# An antibody Fv against a PLAT domain-containing protein from Orbiliaceae

Target sequence: MASAFSITITIKNDADFPLTFTGYGGQAGSDFETYPPQVISEHSSETFKETLEEIKNSTEGNASWNMLDQENFDFVDLKLVWLSGEQPLFKAEITGDENGKYELTSTVDGSTKVNVTVTLSKK

Starting Fv: VH: QVHLVQSGSELKKPGASVKVSCKASGYNIKNLIIKWVRQAPGQGLEWMGWINAMDGEPAYAQGFTGRFVFSLDTSVDTAFLEISSLKTEDTGIYYCATPDFSEFDGGGFDFAEIDVWGRGTLVTVSS VL: QSVLTQPPSASGTPGQSVNISCSGSSSDTRIPGVYWYQQLPGTAPKLLIYRSKKRPSGVPDRFSGSKSDTSASLAISGLRSEDEADYYCATIGLDQLTLLFGGGTKLTVL

## The site

The site covered strand residues of the target, including T20 to Y24, N66 to L68, F73, F75, D77 and K79, and loop residues such as P18, Q27, Y35, Q38 and Q70. Binder residues carry H: (heavy chain) or L: (light chain) and are numbered sequentially along each chain; unprefixed residues are the target's. All structures and changes in binding were computed, not measured. The starting Fv could not be placed on the target with confidence.

## CDR-H2, CDR-H3 and the light-chain loops

The first design combined F to P at position H:109, P to N at L:32, Y to R at L:35 and I to L at L:92, which together seemed to diminish predicted affinity. Neither it nor the starting Fv had a reliable pose, so contacts offered no explanation.

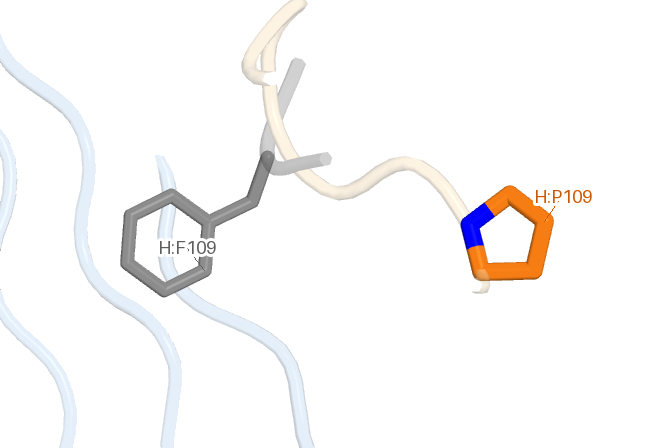
F to P at H:109, with the old binder laid onto the new pose and no target residue near enough to draw; close-ups show old side chains in gray, new ones in orange and target residues in blue. Only one of the repeated predictions is pictured each time, with dashes for its possible hydrogen bonds; a bond that most other predictions lack is treated as absent in the text.

Predicted binding under M to F at position H:54 was impaired. A rigid ring replaced a flexible side chain in CDR-H2, but the placement remained uncertain and the cause unclear. The starting Fv stayed the best design so far.

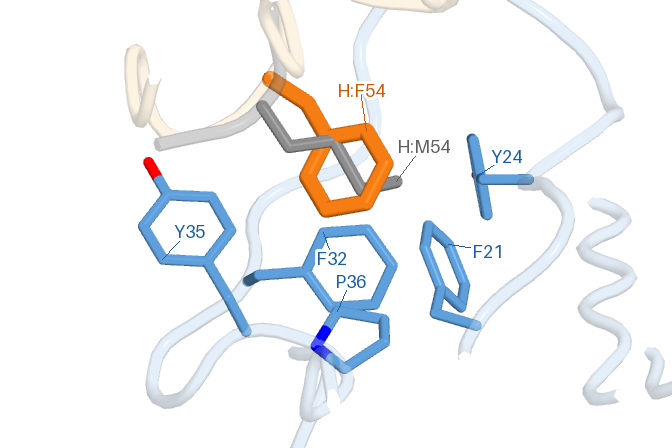
M to F at H:54, with target residues F21, Y24, F32, Y35 and P36.

With D to S at position H:55, G to D at H:106 and F to D at H:109, the binder was predicted to grip the target better. A credible pose emerged, in which H:S55 of CDR-H2 rested against Y35, while neither new aspartate in CDR-H3 made a lasting contact. A small, neutral side chain may have suited the aromatic neighbor better than a carboxylate, although no substitution could be credited alone. All three were carried forward.

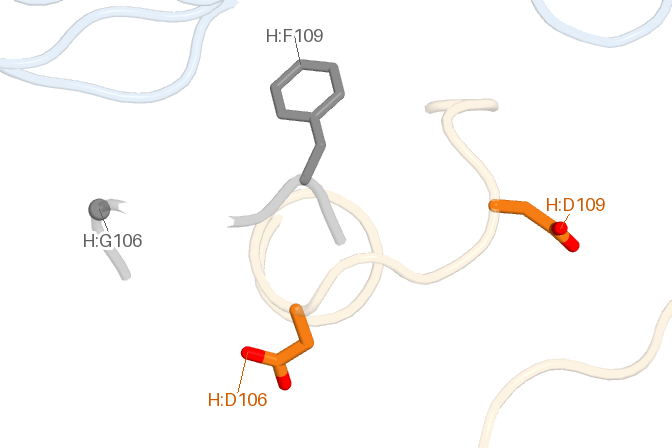
F to D at H:109 and G to D at H:106, with the old binder laid onto the new pose and no target residue in range.

## The region around L68 and F73, and the Y35 patch

Q to H at position L:96 left the modelled hold on the target much looser than in the best design so far. This CDR-L3 glutamine had hydrogen-bonded to the backbone of P18, N66 and L68 and packed against M67 and L68. With histidine, the pose became unreliable. An imidazole ring probably could not reproduce the reach and bonding geometry of the flexible amide.

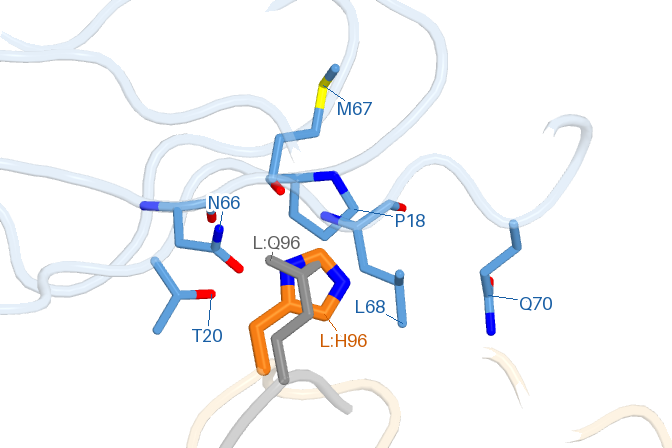
Q to H at L:96, with P18, T20, N66, M67, L68 and Q70.

Introduced into the best design so far, I to V at position L:31 produced a loss in computed binding. The CDR-L1 isoleucine had only grazed F73, yet the valine design had no dependable placement. So light a contact did not readily explain the result.

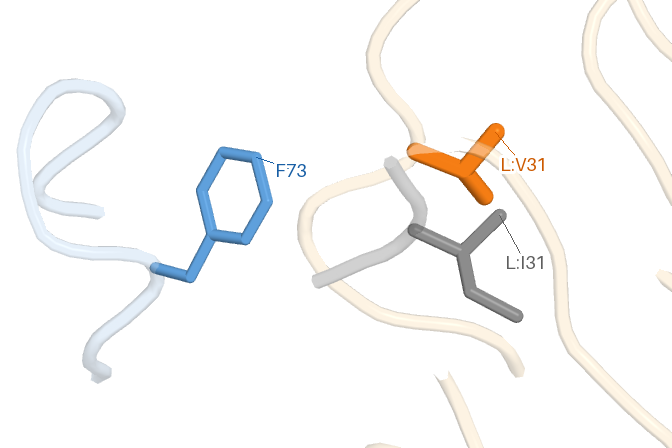
I to V at L:31, with target residue F73.

S to K at position H:55, Y to F at L:35 and L to M at L:94 seemed to diminish predicted affinity sharply. Beforehand, H:S55 had lain against the target's Y35, L:Y35 had brushed F75, and L:L94 had packed on Q70 and bonded to it through its own backbone. Afterwards no pose could be trusted. The long, charged lysine was one plausible cause, but the three effects could not be separated.

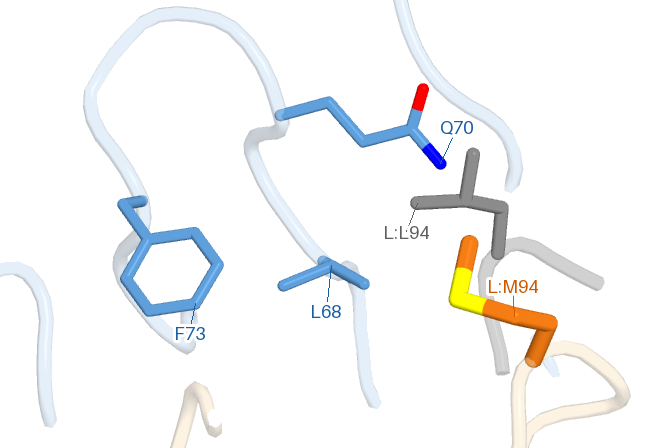
L to M at L:94, with L68, Q70 and F73.

Modelled binding under Y to R at position H:27, I to Y at L:31, Q to N at L:96 and L to A at L:97 was severely impaired, with no clear pose. H:Y27 had made no steady contact, and L:I31 and L:L97 had only skimmed F73 and T20. L:Q96 had the most to lose: asparagine kept the amide but, being a carbon shorter, may have fallen short of the target backbone. The other substitutions could also have contributed.

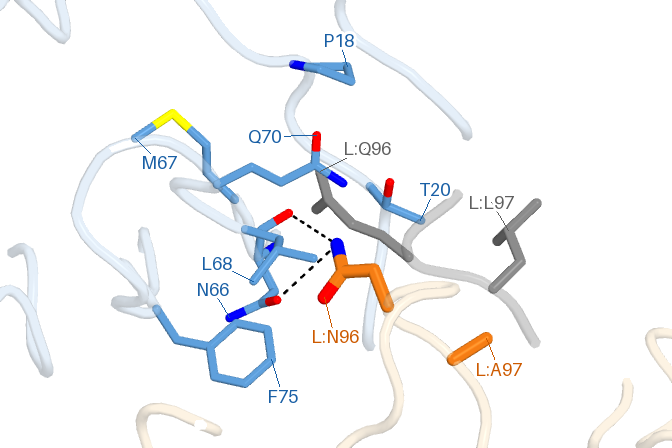
Q to N at L:96 and L to A at L:97, with P18, T20, N66, M67, L68, Q70 and F75.

With S to L at position H:55 alone, the binder was expected to grip the target far worse. Serine had fitted against Y35, whereas leucine gave no convincing pose. Taken with the aspartate and lysine designs, this suggested little room there for anything larger than serine. The best design so far still held only the substitutions at H:55, H:106 and H:109.

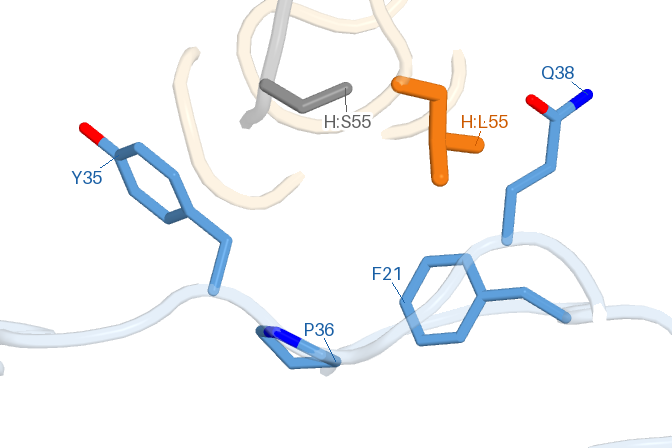
S to L at H:55, with F21, Y35, P36 and Q38.

## CDR-H3 and CDR-L3 across the strands

P to G at position H:99, F to W at H:104, D back to F at H:109 and I to L at H:114 left the predicted hold much tighter. H:F104 had packed on N62 and K79; tryptophan packed on K79 and V81, and its backbone hydrogen-bonded to K79. The restored H:F109 lightly touched T22, S64, N66 and D77, where aspartate had made no stable contact. H:99 lost a glancing contact with T22, and H:114 had no steady partner either way.

The pose also shifted. H:D110 came to pack on N66 and L:Q96 on T20, while H:N52 left F21, H:A112 left T22 and L:P32 left F75. The broad indole may have covered the aliphatic stem of K79 better, and removing a negative charge near D77 may have helped, but neither change was isolated. All four substitutions were kept.

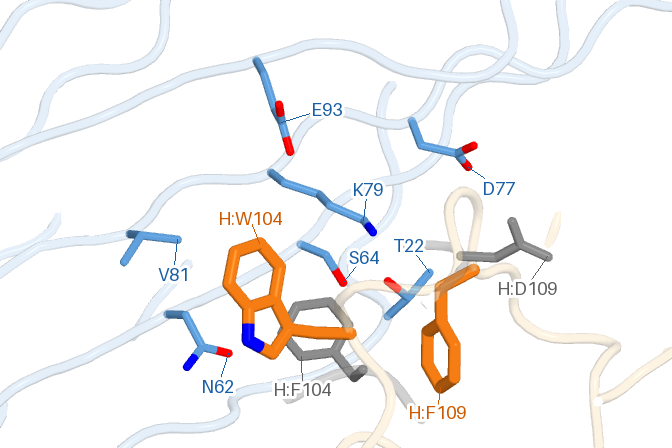
F to W at H:104 and D to F at H:109, with T22, N62, S64, D77, K79, V81 and E93.

Introduced together, E to A at position H:57, R to T at L:30, G to P at L:33 and Q to R at L:96 produced a large loss in computed binding, and the pose was no longer credible. H:E57 and L:G33 had made faint contacts with Q38 and F75, and L:R30 had packed on F73. L:Q96 had by then added a hydrogen bond to T20. Arginine's side chain donates hydrogen bonds but cannot accept them, so it may have fitted this spot poorly, though the blame could be shared.

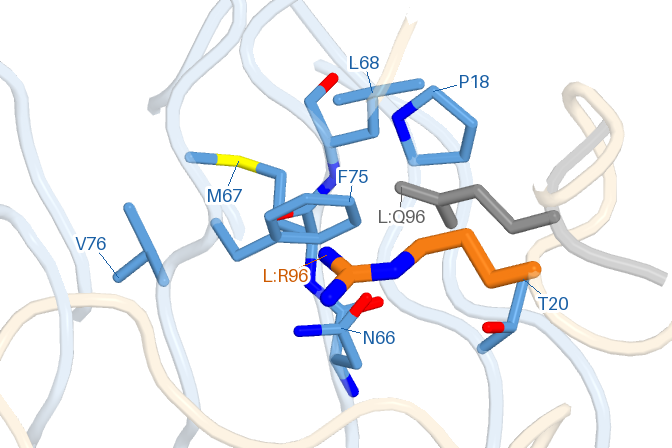
Q to R at L:96, laid onto the earlier design's pose, with P18, T20, N66, M67, L68, F75 and V76.

F to Y at position H:111 seemed to diminish modelled affinity greatly. Phenylalanine had lightly touched F21, T22 and Q38; tyrosine brushed only T22, and L:Q96 stopped packing on T20. The added hydroxyl may have been hard to accommodate, although these modest contact changes did not fully account for the drop.

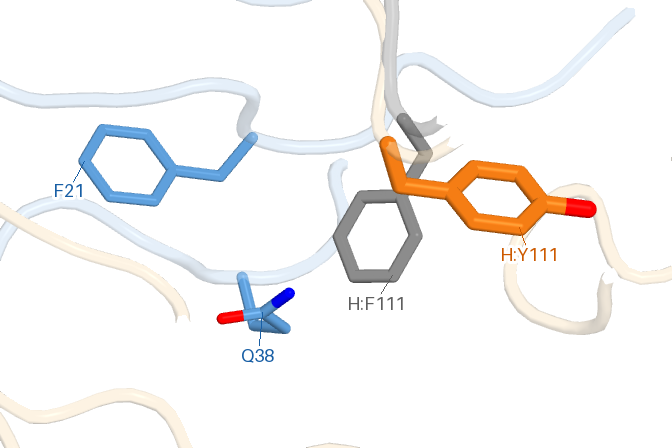
F to Y at H:111, with F21 and Q38.

Predicted binding under D to W at position H:105, F to S at H:109 and Q to H at L:96 was heavily impaired. H:D105 had only grazed K79, whereas tryptophan packed on K79, V81 and E93 and bonded to K79 through its backbone. H:S109 traded light contacts for a backbone hydrogen bond to T22, and H:W104 reached S64. However, L:H96 packed on P18 and L68 without any of glutamine's hydrogen bonds, and L:P32, L:I92 and L:L94 lost their packing on F73, F75 and Q70. The heavy chain's new contacts apparently could not offset the light chain's losses.

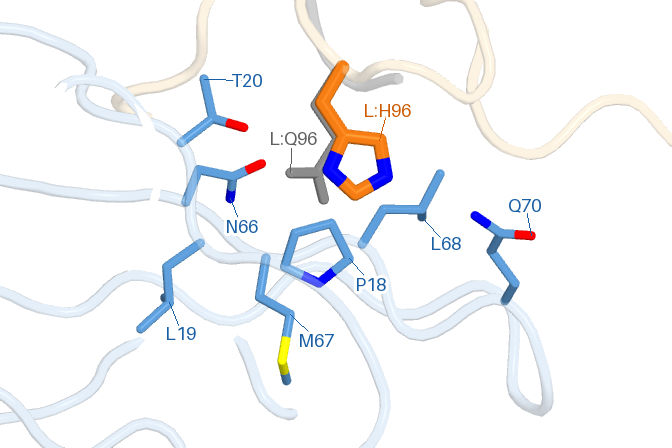
Q to H at L:96, with P18, L19, T20, N66, M67, L68 and Q70.

## CDR-H1 and the CDR3 loops

With N to W at position H:28, the binder was predicted to grip the target better. The CDR-H1 asparagine had had no steady partner, while tryptophan packed on Q27 and A28. Its large, flat ring probably extended the interface onto this loop. The substitution joined the best design so far.

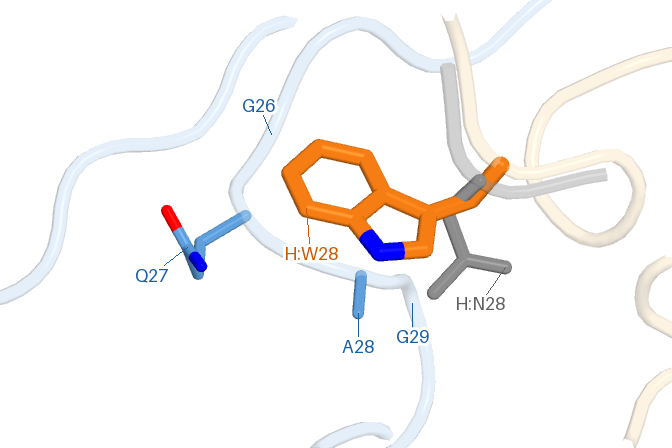
N to W at H:28, with G26, Q27, A28 and G29.

W back to N at position H:28, L to Y at L:94 and Q to G at L:96 left the computed hold far looser. H:N28 packed on A28 but not Q27, and H:Y27 lost its hydrogen bond to the backbone of Y24. L:Y94 kept both the packing and the backbone bond to Q70. L:G96 merely brushed T20, giving up glutamine's hydrogen bonds and packing. New contacts of H:F111 with T20 and L:D69 with F73 did not compensate, and the changes at H:28 and L:96 were the likelier causes.

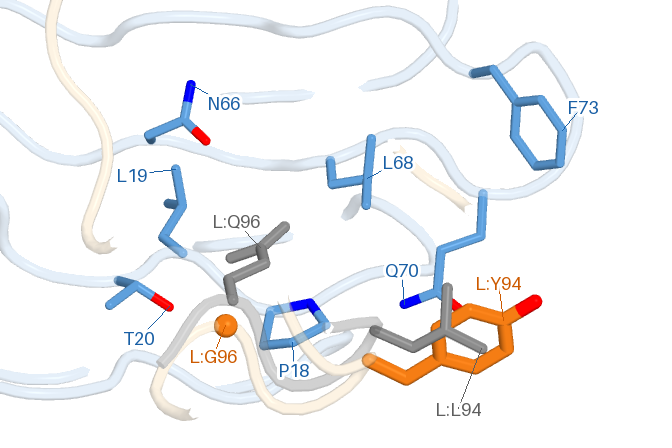
Q to G at L:96 and L to Y at L:94, with P18, L19, T20, N66, L68, Q70 and F73.

Introduced into the best design so far, E to Q at position H:113 produced no appreciable change in predicted binding. Neither side chain engaged the target steadily, so this CDR-H3 charge appeared to matter little. Glutamate was retained.

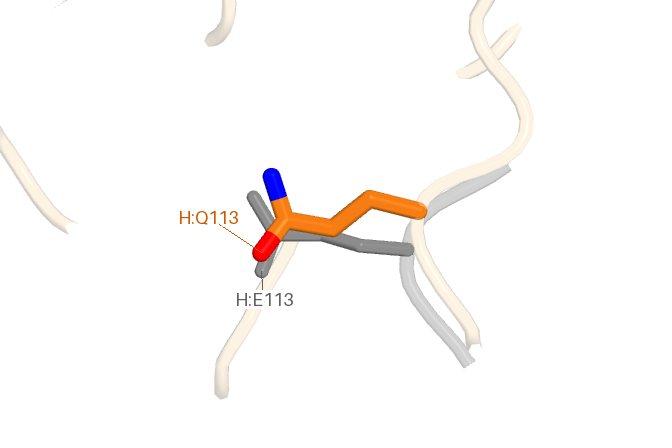
E to Q at H:113, with no target residue close enough to draw.

## The whole interface

The best design overall was the one that introduced H:W28. It also differed from the start at H:S55, H:G99, H:W104, H:D106 and H:L114, with the light chain unchanged. It had a confident modelled interface and was predicted to bind far better than the starting Fv.

Final Fv: VH: QVHLVQSGSELKKPGASVKVSCKASGYWIKNLIIKWVRQAPGQGLEWMGWINAMSGEPAYAQGFTGRFVFSLDTSVDTAFLEISSLKTEDTGIYYCATGDFSEWDDGGFDFAELDVWGRGTLVTVSS VL: QSVLTQPPSASGTPGQSVNISCSGSSSDTRIPGVYWYQQLPGTAPKLLIYRSKKRPSGVPDRFSGSKSDTSASLAISGLRSEDEADYYCATIGLDQLTLLFGGGTKLTVL

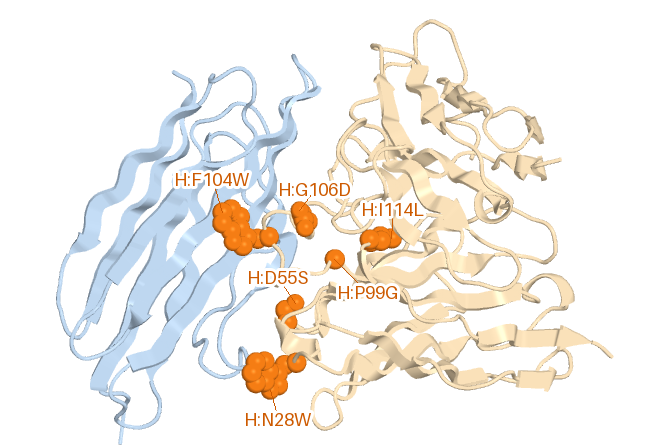
The final complex, with the target in pale blue, the binder in pale orange and side chains differing from the start as orange spheres.

## What the target wants

The predictions favored glutamine at L:96, where its amide reached T20 and the backbone of P18 and L68. They also favored a small, neutral residue at H:55 against Y35, tryptophan at H:28 over Q27 and A28, phenylalanine at H:111 and isoleucine at L:31. Tryptophan at H:104, lying on K79, was favored as part of a combined change.

Around these positions, the model placed hydrophobic H:M54 and H:F101 against Y24, L:R30 and L:P32 on F73, and L:I92 on F75. Positive L:R51 and L:K54 formed salt bridges with D77 and E98, although those pairs were never varied.

The predictions argued against replacing L:Q96, since every design that did so fared much worse, with histidine the only replacement tried alone. They also disfavored bulk at H:55 and a hydroxyl on the ring at H:111. Even conservative substitutions at lightly touching positions could be costly, and extra contacts elsewhere did not make up for losing the light chain's hydrogen bonds.